Side-chain substitutions in a nanobody against a bacterial DUF6922 protein

The target is a bacterial DUF6922 domain-containing protein, possibly represented here by a single domain. The binder is a nanobody (VHH).

Target sequence: MNILPENLNTLFWDINVQNFDPADYPEYTISRILEYGDENAFAWLKANFSENQIARVIKTNKQLSKKSSNFWAIVYKIPANEIASLTNNVSAV

Starting nanobody sequence: EVQLVESGGGLVQPGGSLTLSCAASGFTFSDYPMAWYRQAPGKKRELVAGIFDDGRTLYMDSVKGRFTISRDNAKNSVYLQMNSLRAEDTAVYYCATSLDDDGYYEIVWGQGTLVTVSS

In silico complex, binder last:
């Protein structure tokens, strides 16, 4: 049973965290922590999800802000053209 | 023109300290994240520390507790305070940011500054 650490509850304001298993909702959990988490939240994320899962969310999740996407692109050395939230309508032409 | 210029590298003995600086120009510095990377000879460039525009920080495990990243938006500068230096910290250190230029996005690197930790 995976339990969300209590100090992370404020990141998940829209759910009942008592019944929440982060492993069942990997994209939701990862994106919330990438967007709003501090270093402790990110450490927990890395302990509970693979680097591939985290990188996939960075690339594909369109709900990440540009500020967060910019930061995680630096951290994971991901080209901007591979990150959905950074490739707005310009690239389709 | 966007520029990142690192300084403060040098030769230091194990256990010593250095402060690296990165002066940024050509963009609205306060709106963007900054990071320090390093590259030792024969190795891939690796993240050392990052700092969000709002001041949240991230460190690699090997430097946590020894290195501190900070920023001064009034001076368009980011810093890396390096304490308790070890031989394995020897590398060229690079400042980086990630810019959004009207739908085009790129990672911008500085020239690097060499840190050598040797007895």
């Amino acid at each position: 049973m995976n339990i969300l650490p209590e100090n992370l509850n404020t990141l998940f304001w829209d759910i009942n965290v008592q019944n929440f298993d982060p492993a069942d909702y990997p994209e939701y959990t990862i994106s919330r922590i990438l967007e709003y988490g501090d270093e402790n939240a990110f450490a927990w994320l890395k302990a509970n999800f693979s680097e591939n899962q985290i990188a996939r969310v960075i690339k594909t999740n369109k709900q990440l802000s540009k500020k967060s996407s910019n930061f995680w692109a630096i951290v994971y050395k991901i080209p901007a053209n591979e990150i959905a939230s950074l490739t707005n309508n310009v690239s389709a032409v | 023109e966007v520029q990142l210029v690192e300084s403060g590298g040098g030769l230091v003995q194990p256990g010593g300290s250095l402060t690296l600086s990165c002066a940024a120009s050509g963009f609205t510095f306060s709106d963007y994240p900054m990071a320090w990377y390093r590259q030792a000879p024969g190795k891939k460039r690796e993240l050392v520390a990052g700092i969000f525009d709002d001041g949240r920080t991230l460190y690699m495990d090997s430097v946590k507790g020894r290195f501190t990243i900070s920023r001064d938006n009034a001076k368009n500068s980011v810093y890396l305070q390096m304490n308790s230096l070890r031989a394995e910290d020897t590398a060229v250190y690079y400042c980086a940011t990630s810019l959004d230029d009207d739908g085009y996005y790129e990672i911008v690197w500085g020239q690097g500054t060499l840190v050598t930790v040797s007895s």

The site is mostly helical. Target residues Phe71, Trp72, Ile74 and Val75 offer a hydrophobic surface, with polar Ser68 and Asn70 and charged Lys67 and Lys77 nearby. A second stretch, from Leu34 to Phe42, adds backbone groups and the acidic Glu39. Both chains are numbered sequentially, without an antibody numbering scheme.

Each design below is made from, and compared with, the best so far, called the working design. All structures and outcomes are computed predictions, untested in the laboratory.

1. The first design carries D53S+S98L, and the predicted effect is negative. In the starting nanobody, Asp53 of CDR2 forms a salt bridge with target Lys67, while Ser98 of CDR3 lies against target Asn70 and Ile74. Serine removes the charge at 53, and leucine may crowd the helix at 98. The variant cannot be placed reliably on the target, so either change could be responsible.

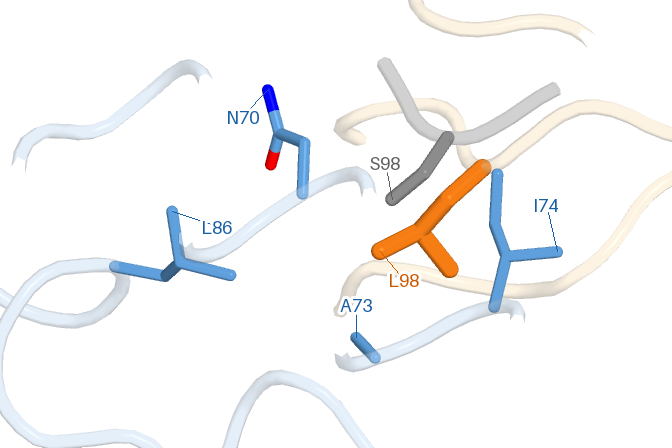
S98L is shown with target Asn70, Ala73, Ile74 and Leu86, with the old side chain gray, the new one orange and target residues blue. In every panel, a dashed line is a polar contact in that particular model; the description keeps to bonds found in a majority of the models.

2. L58V+S98I is predicted to weaken binding. Leu58 of CDR2 normally reaches target Phe42, Phe71, Trp72 and Val75. Valine is also hydrophobic but shorter, and may fall short of this cluster, while isoleucine puts a branched, nonpolar group in place of the small Ser98. With two changes and no dependable model of the complex, neither explanation can be singled out.

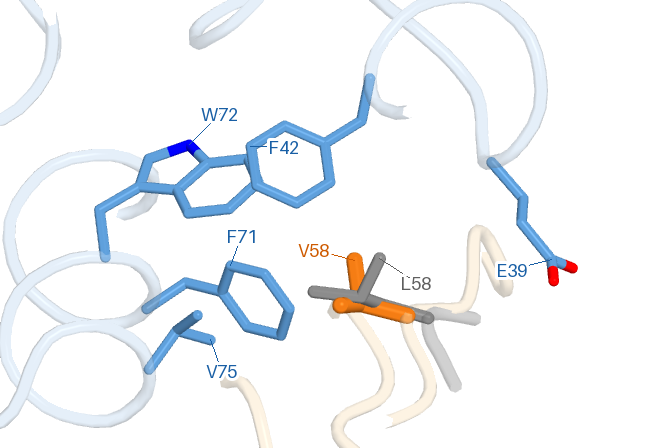
L58V is shown among target Glu39, Phe42, Phe71, Trp72 and Val75.

3. For L58K+Y104E, the predicted effect is negative. Lysine brings a charge to the hydrophobic cluster that binder Leu58 occupies, and glutamate replaces a CDR3 ring that rests on target Val90. Burying an unpaired charge is generally costly, which could apply at either position, although the variant's binding geometry is uncertain.

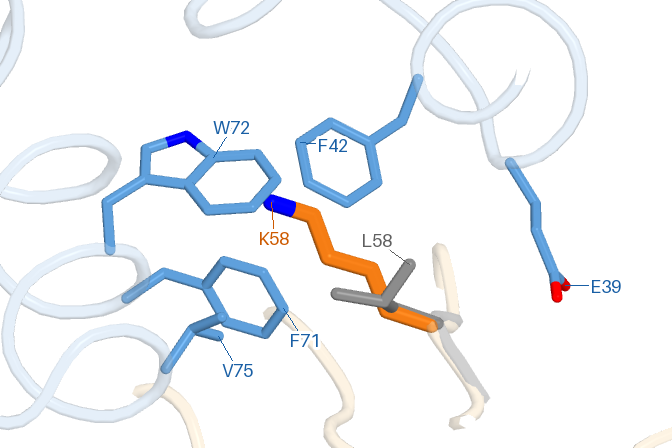
L58K is overlaid on the earlier design's pose, beside target Phe42, Phe71, Trp72 and Val75.

4. The single substitution Y105L is predicted to weaken binding. Tyr105 of CDR3 lies against target Asn70, Ala80 and Leu86. Leucine keeps hydrophobic character but gives up the flat ring and its hydroxyl. Its own contacts cannot be assigned with confidence, but it probably spans these three residues less well.

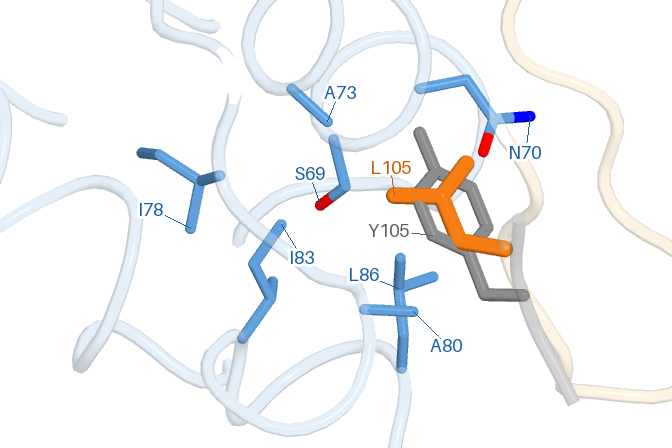
Y105L is shown with target residues including Asn70, Ala80 and Leu86.

5. Y105L+I107W also has a negative predicted effect. Ile107 of CDR3 only grazes target Ala73, Ile74 and Lys77, so a larger side chain could in principle add contact. Tryptophan, however, does not make up for the loss of binder Tyr105, and no reliable arrangement of the complex emerges. The starting nanobody remains the working design.

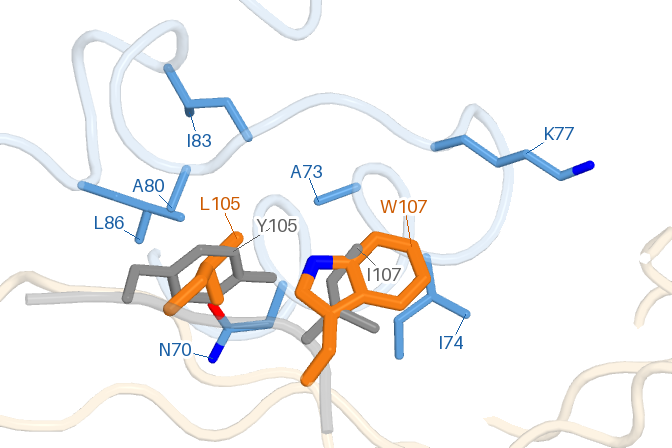
Y105L+I107W is shown with target residues including Asn70, Ile74, Lys77 and Leu86.

6. F52G is predicted to strengthen binding. Phe52 of CDR2 sits against target Phe71 and Trp72, whereas glycine retains only a faint contact with Phe71. Elsewhere, binder Ala35 and Ala96 now meet target Ile74, binder Arg56 moves a hydrogen bond from the backbone of target Glu35 to that of Leu34, and binder Leu58 loses contact with target Phe71. The rigid ring may have kept the rest of the nanobody from settling against the helix. This becomes the working design.

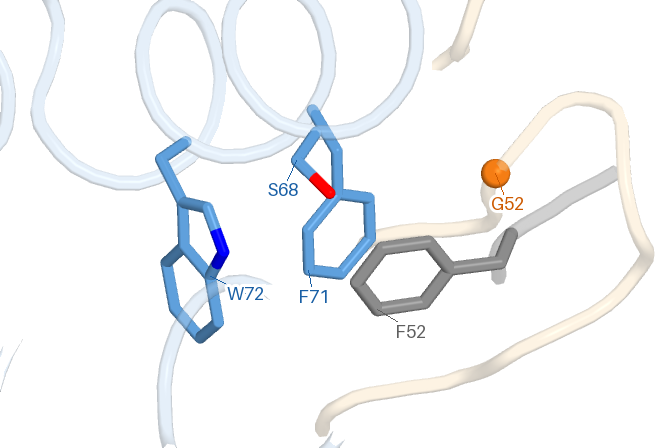
F52G is shown beside target Ser68, Phe71 and Trp72.

7. With I107E, the predicted effect is positive. In the working design, binder Ile107 rests against target Ile74 and Lys77; glutamate instead forms a salt bridge with Lys77. The backbone of binder Ser98 gains a hydrogen bond to target Asn70, while that of binder Tyr59 loses one to target Glu39. Pairing the lysine with an opposite charge is the likely benefit, and I107E is carried forward with F52G.

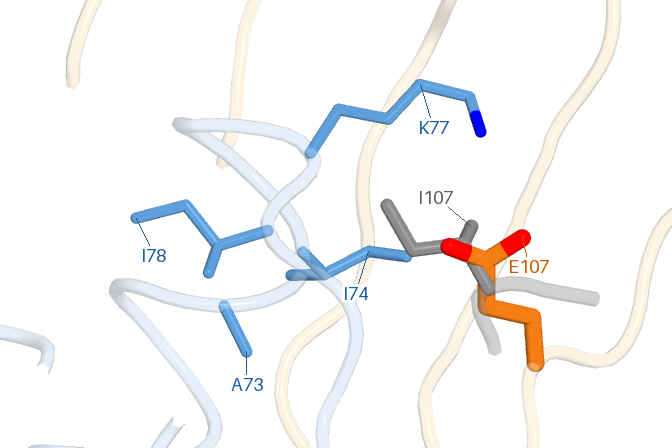
I107E is shown with target Ala73, Ile74, Lys77 and Ile78.

8. R56S+S98L is predicted to weaken binding greatly. Arg56 of CDR2 hydrogen-bonds to target Ser68 and the Leu34 backbone, and leans on Phe71. Binder Ser98 hydrogen-bonds to target Asn70 through both backbone and side chain. Serine is probably too short to replace the arginine, and leucine has no hydroxyl. Two polar attachments may therefore be lost together, though the variant's placement is unresolved.

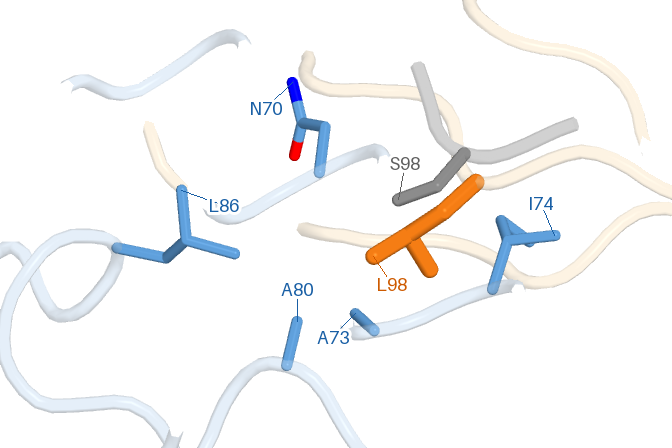
S98L is shown with target Asn70, Ala73, Ile74, Ala80 and Leu86.

9. The pair P33I+S98G has a strongly negative predicted effect. Pro33 of CDR1 contacts target Asn70, Phe71 and Ile74, much the same patch that binder Ser98 engages. Removing a proline and introducing a glycine can each loosen a loop, and glycine also lacks the hydroxyl that bonds to Asn70. These are only possibilities, since the complex is not modelled with confidence.

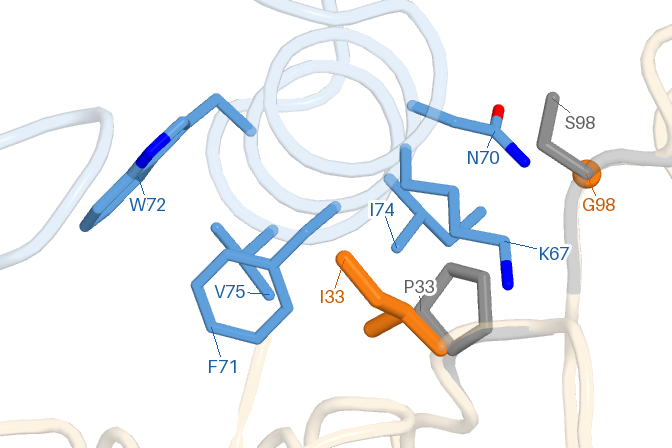
P33I+S98G is overlaid on the earlier design's pose, near target Asn70, Phe71 and Ile74.

10. I51V leaves predicted binding essentially unchanged. Ile51 of CDR2 makes only marginal contact with target Phe71, and valine does the same. Trimming one carbon from a side chain so little involved appears to matter little. The working design keeps isoleucine.

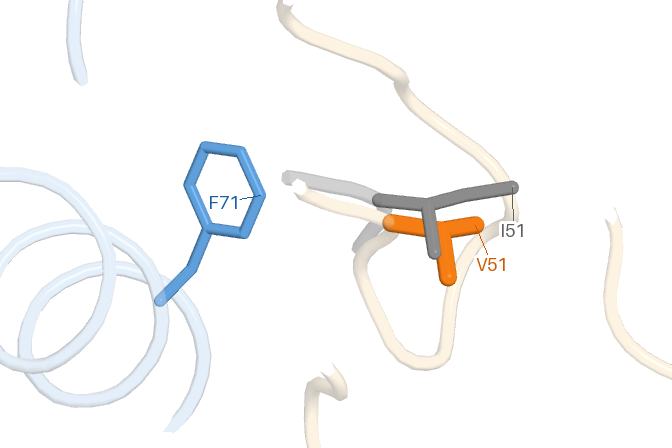
I51V is shown with target Phe71.

11. At the same position, I51W is predicted to weaken binding. Tryptophan, like isoleucine and valine, scarcely reaches target Phe71, so the contacts do not explain the result. Its bulk may be harder to accommodate within the nanobody itself.

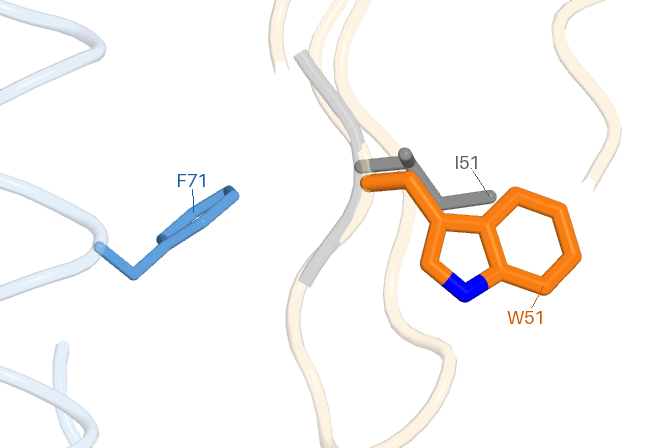
I51W is shown with target Phe71.

12. The predicted effect of G103A is negative. Gly103 of CDR3 brushes target Leu86 and Asn88, while alanine makes no persistent target contact. Binder Tyr59 regains its backbone hydrogen bond to target Glu39, so the contacts offer no clear explanation. Glycine may permit a loop shape that alanine disfavors, and it is retained.

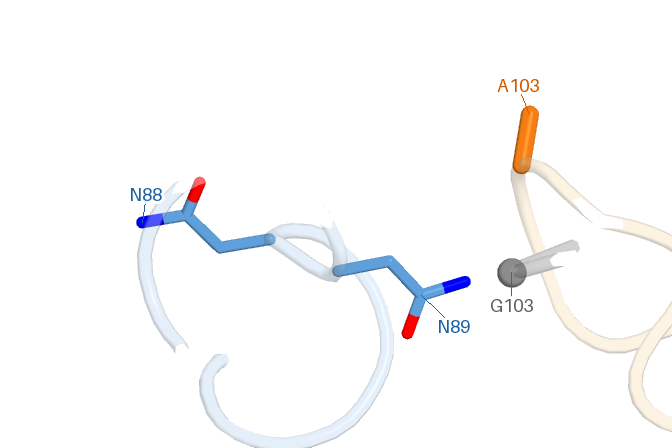
G103A is shown near target Asn88 and Asn89.

13. G52R+A96L is predicted to strengthen binding. Binder Arg52 lies against target Phe71 and Trp72 and hydrogen-bonds to Ser68 and the Leu34 backbone. It largely takes over the role of binder Arg56, which shifts to rest on target Tyr36 and bond to the backbone of Tyr36 and Gly37. In CDR3, Leu96 meets target Ile74 as alanine did, but with more nonpolar surface to offer. Position 52 thus has room for a large residue, and arginine's flexibility and polar tip may suit it better than the original ring. The two contributions cannot be separated, and both substitutions enter the working design.

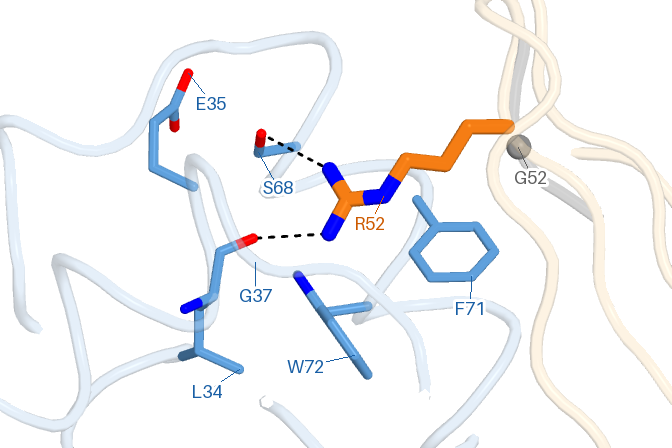
G52R is shown with target Leu34, Glu35, Gly37, Ser68, Phe71 and Trp72.

14. For L96Y, the predicted effect is neutral. Tyrosine preserves the contact with target Ile74 and extends to Lys77, and binder Tyr105 picks up target Ala80. The position seems to tolerate a larger side chain, but the added contacts bring no evident advantage, so Leu96 stays.

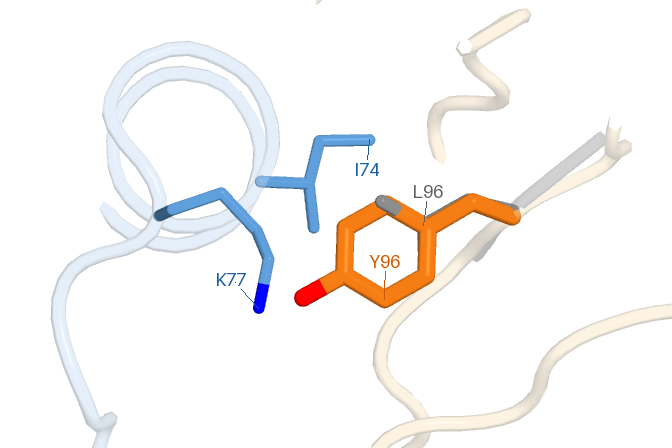
L96Y is shown beside target Ile74 and Lys77.

15. P33F makes no appreciable difference to predicted binding. Phenylalanine meets target Asn70, Phe71 and Ile74, just as proline does. Binder Tyr37 and Ser98 gain contact with Ile74, and the backbone of binder Arg45 bonds to target Lys77. In exchange, the binder loses the contact of Ala35 with Ile74, the hydrogen bond from Tyr37 to the target Val75 backbone, and the Glu107 salt bridge. Gains and losses plausibly cancel, and the working design keeps Pro33.

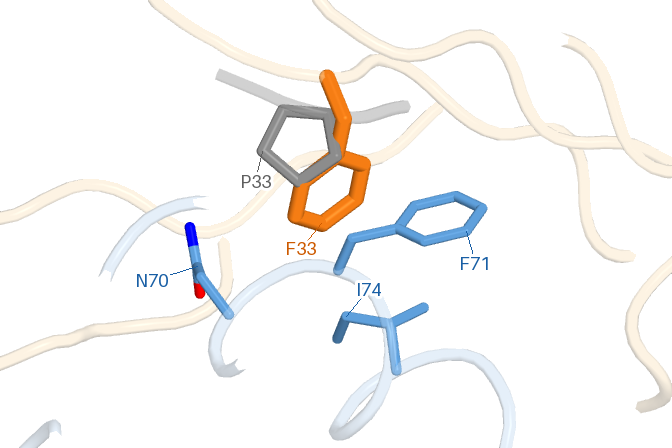
P33F is shown with target Asn70, Phe71 and Ile74.

16. R56Y+S98Y is predicted to weaken binding sharply. Binder Tyr56 contacts target Asp38, Glu39, Phe71 and Trp72, but lacks arginine's hydrogen bonds to the backbone of Glu35, Tyr36 and Gly37. Binder Tyr98 keeps only the backbone bond to target Asn70, while reaching Ala73, Ile74, Ile78 and Ala80 and bonding to the Ile78 backbone. Binder Ala35 also loses target Ile74, and binder Tyr37 and Arg52 lose their bonds to the target backbone at Val75 and Leu34, respectively. The new ring contacts apparently fail to repay the disrupted hydrogen bonding.

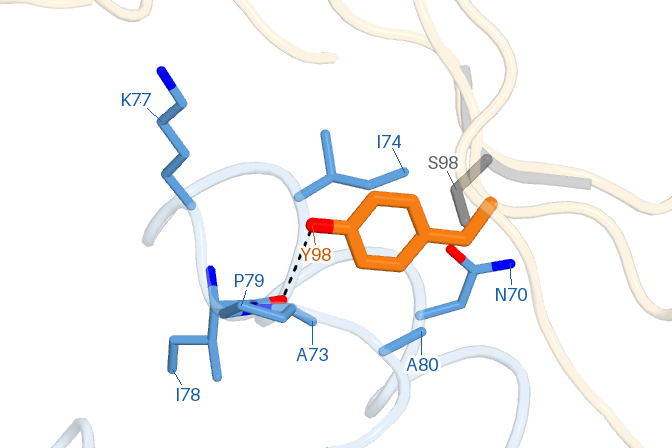
S98Y is shown with target residues including Asn70, Ala73, Ile74, Ile78 and Ala80.

17. With A35R+R52P, the predicted effect is strongly negative. Ala35 of CDR1 sits against target Ile74, where a long, charged arginine is unlikely to fit. Proline at 52 cannot supply arginine's hydrogen bonds to target Leu34 and Ser68, and may distort CDR2. The variant has no trustworthy modelled position, so the share of each substitution is unknown.

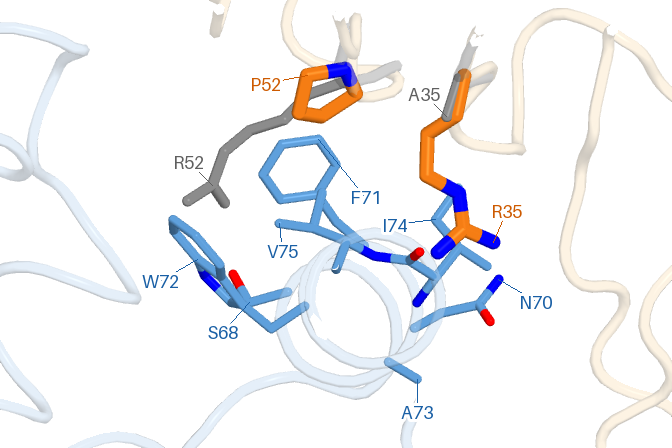
A35R+R52P is overlaid on the earlier design's pose, near target Ser68, Phe71, Trp72 and Ile74.

The best overall is design 13, which differs from the start by F52R+A96L+I107E. Its interface is modelled with confidence, and it is predicted to bind far better than the starting nanobody.

Final nanobody sequence: EVQLVESGGGLVQPGGSLTLSCAASGFTFSDYPMAWYRQAPGKKRELVAGIRDDGRTLYMDSVKGRFTISRDNAKNSVYLQMNSLRAEDTAVYYCLTSLDDDGYYEEVWGQGTLVTVSS

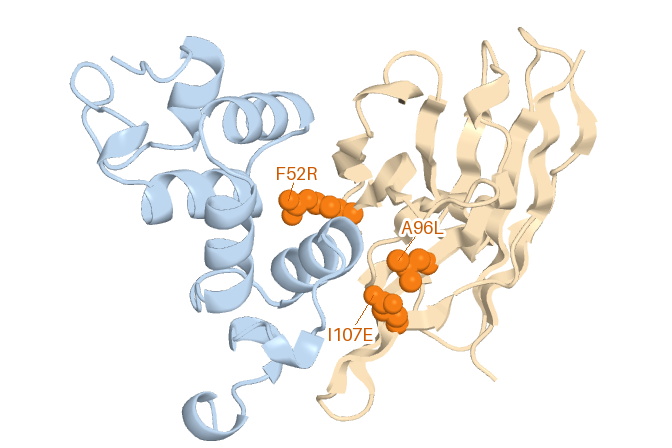
The final complex is shown with the target pale blue, the binder pale orange and the side chains of F52R+A96L+I107E as orange spheres.

Against this target, the predictions favor a binder that covers the hydrophobic helix face and supplies polar partners around it. Binder Pro33, Ala35 and Leu96 gather around target Ile74, framework Leu47 meets target Val75, and binder Leu58 covers the aromatic cluster. Binder Arg52, Arg56 and Tyr37 donate hydrogen bonds to the target backbone, while a small, polar Ser98 and an aromatic Tyr105 engage target Asn70. Complementary charges complete the interface: binder Glu107, Asp53 and Lys64 pair with target Lys77, Lys67 and Glu39, respectively. Of these, Glu107 has the support of an isolated substitution.

Phenylalanine at binder position 33, valine at 51 and tyrosine at 96 are tolerated without predicted gain. Single substitutions argue against phenylalanine at 52, tryptophan at 51, alanine at 103 and leucine at 105. Paired substitutions suggest, less directly, leaving Ser98, Leu58 and Arg56 alone and avoiding arginine at 35 together with proline at 52. The predictions favor side chains that preserve the hydrogen bonds and charge pairs around the helix over those that simply add bulk.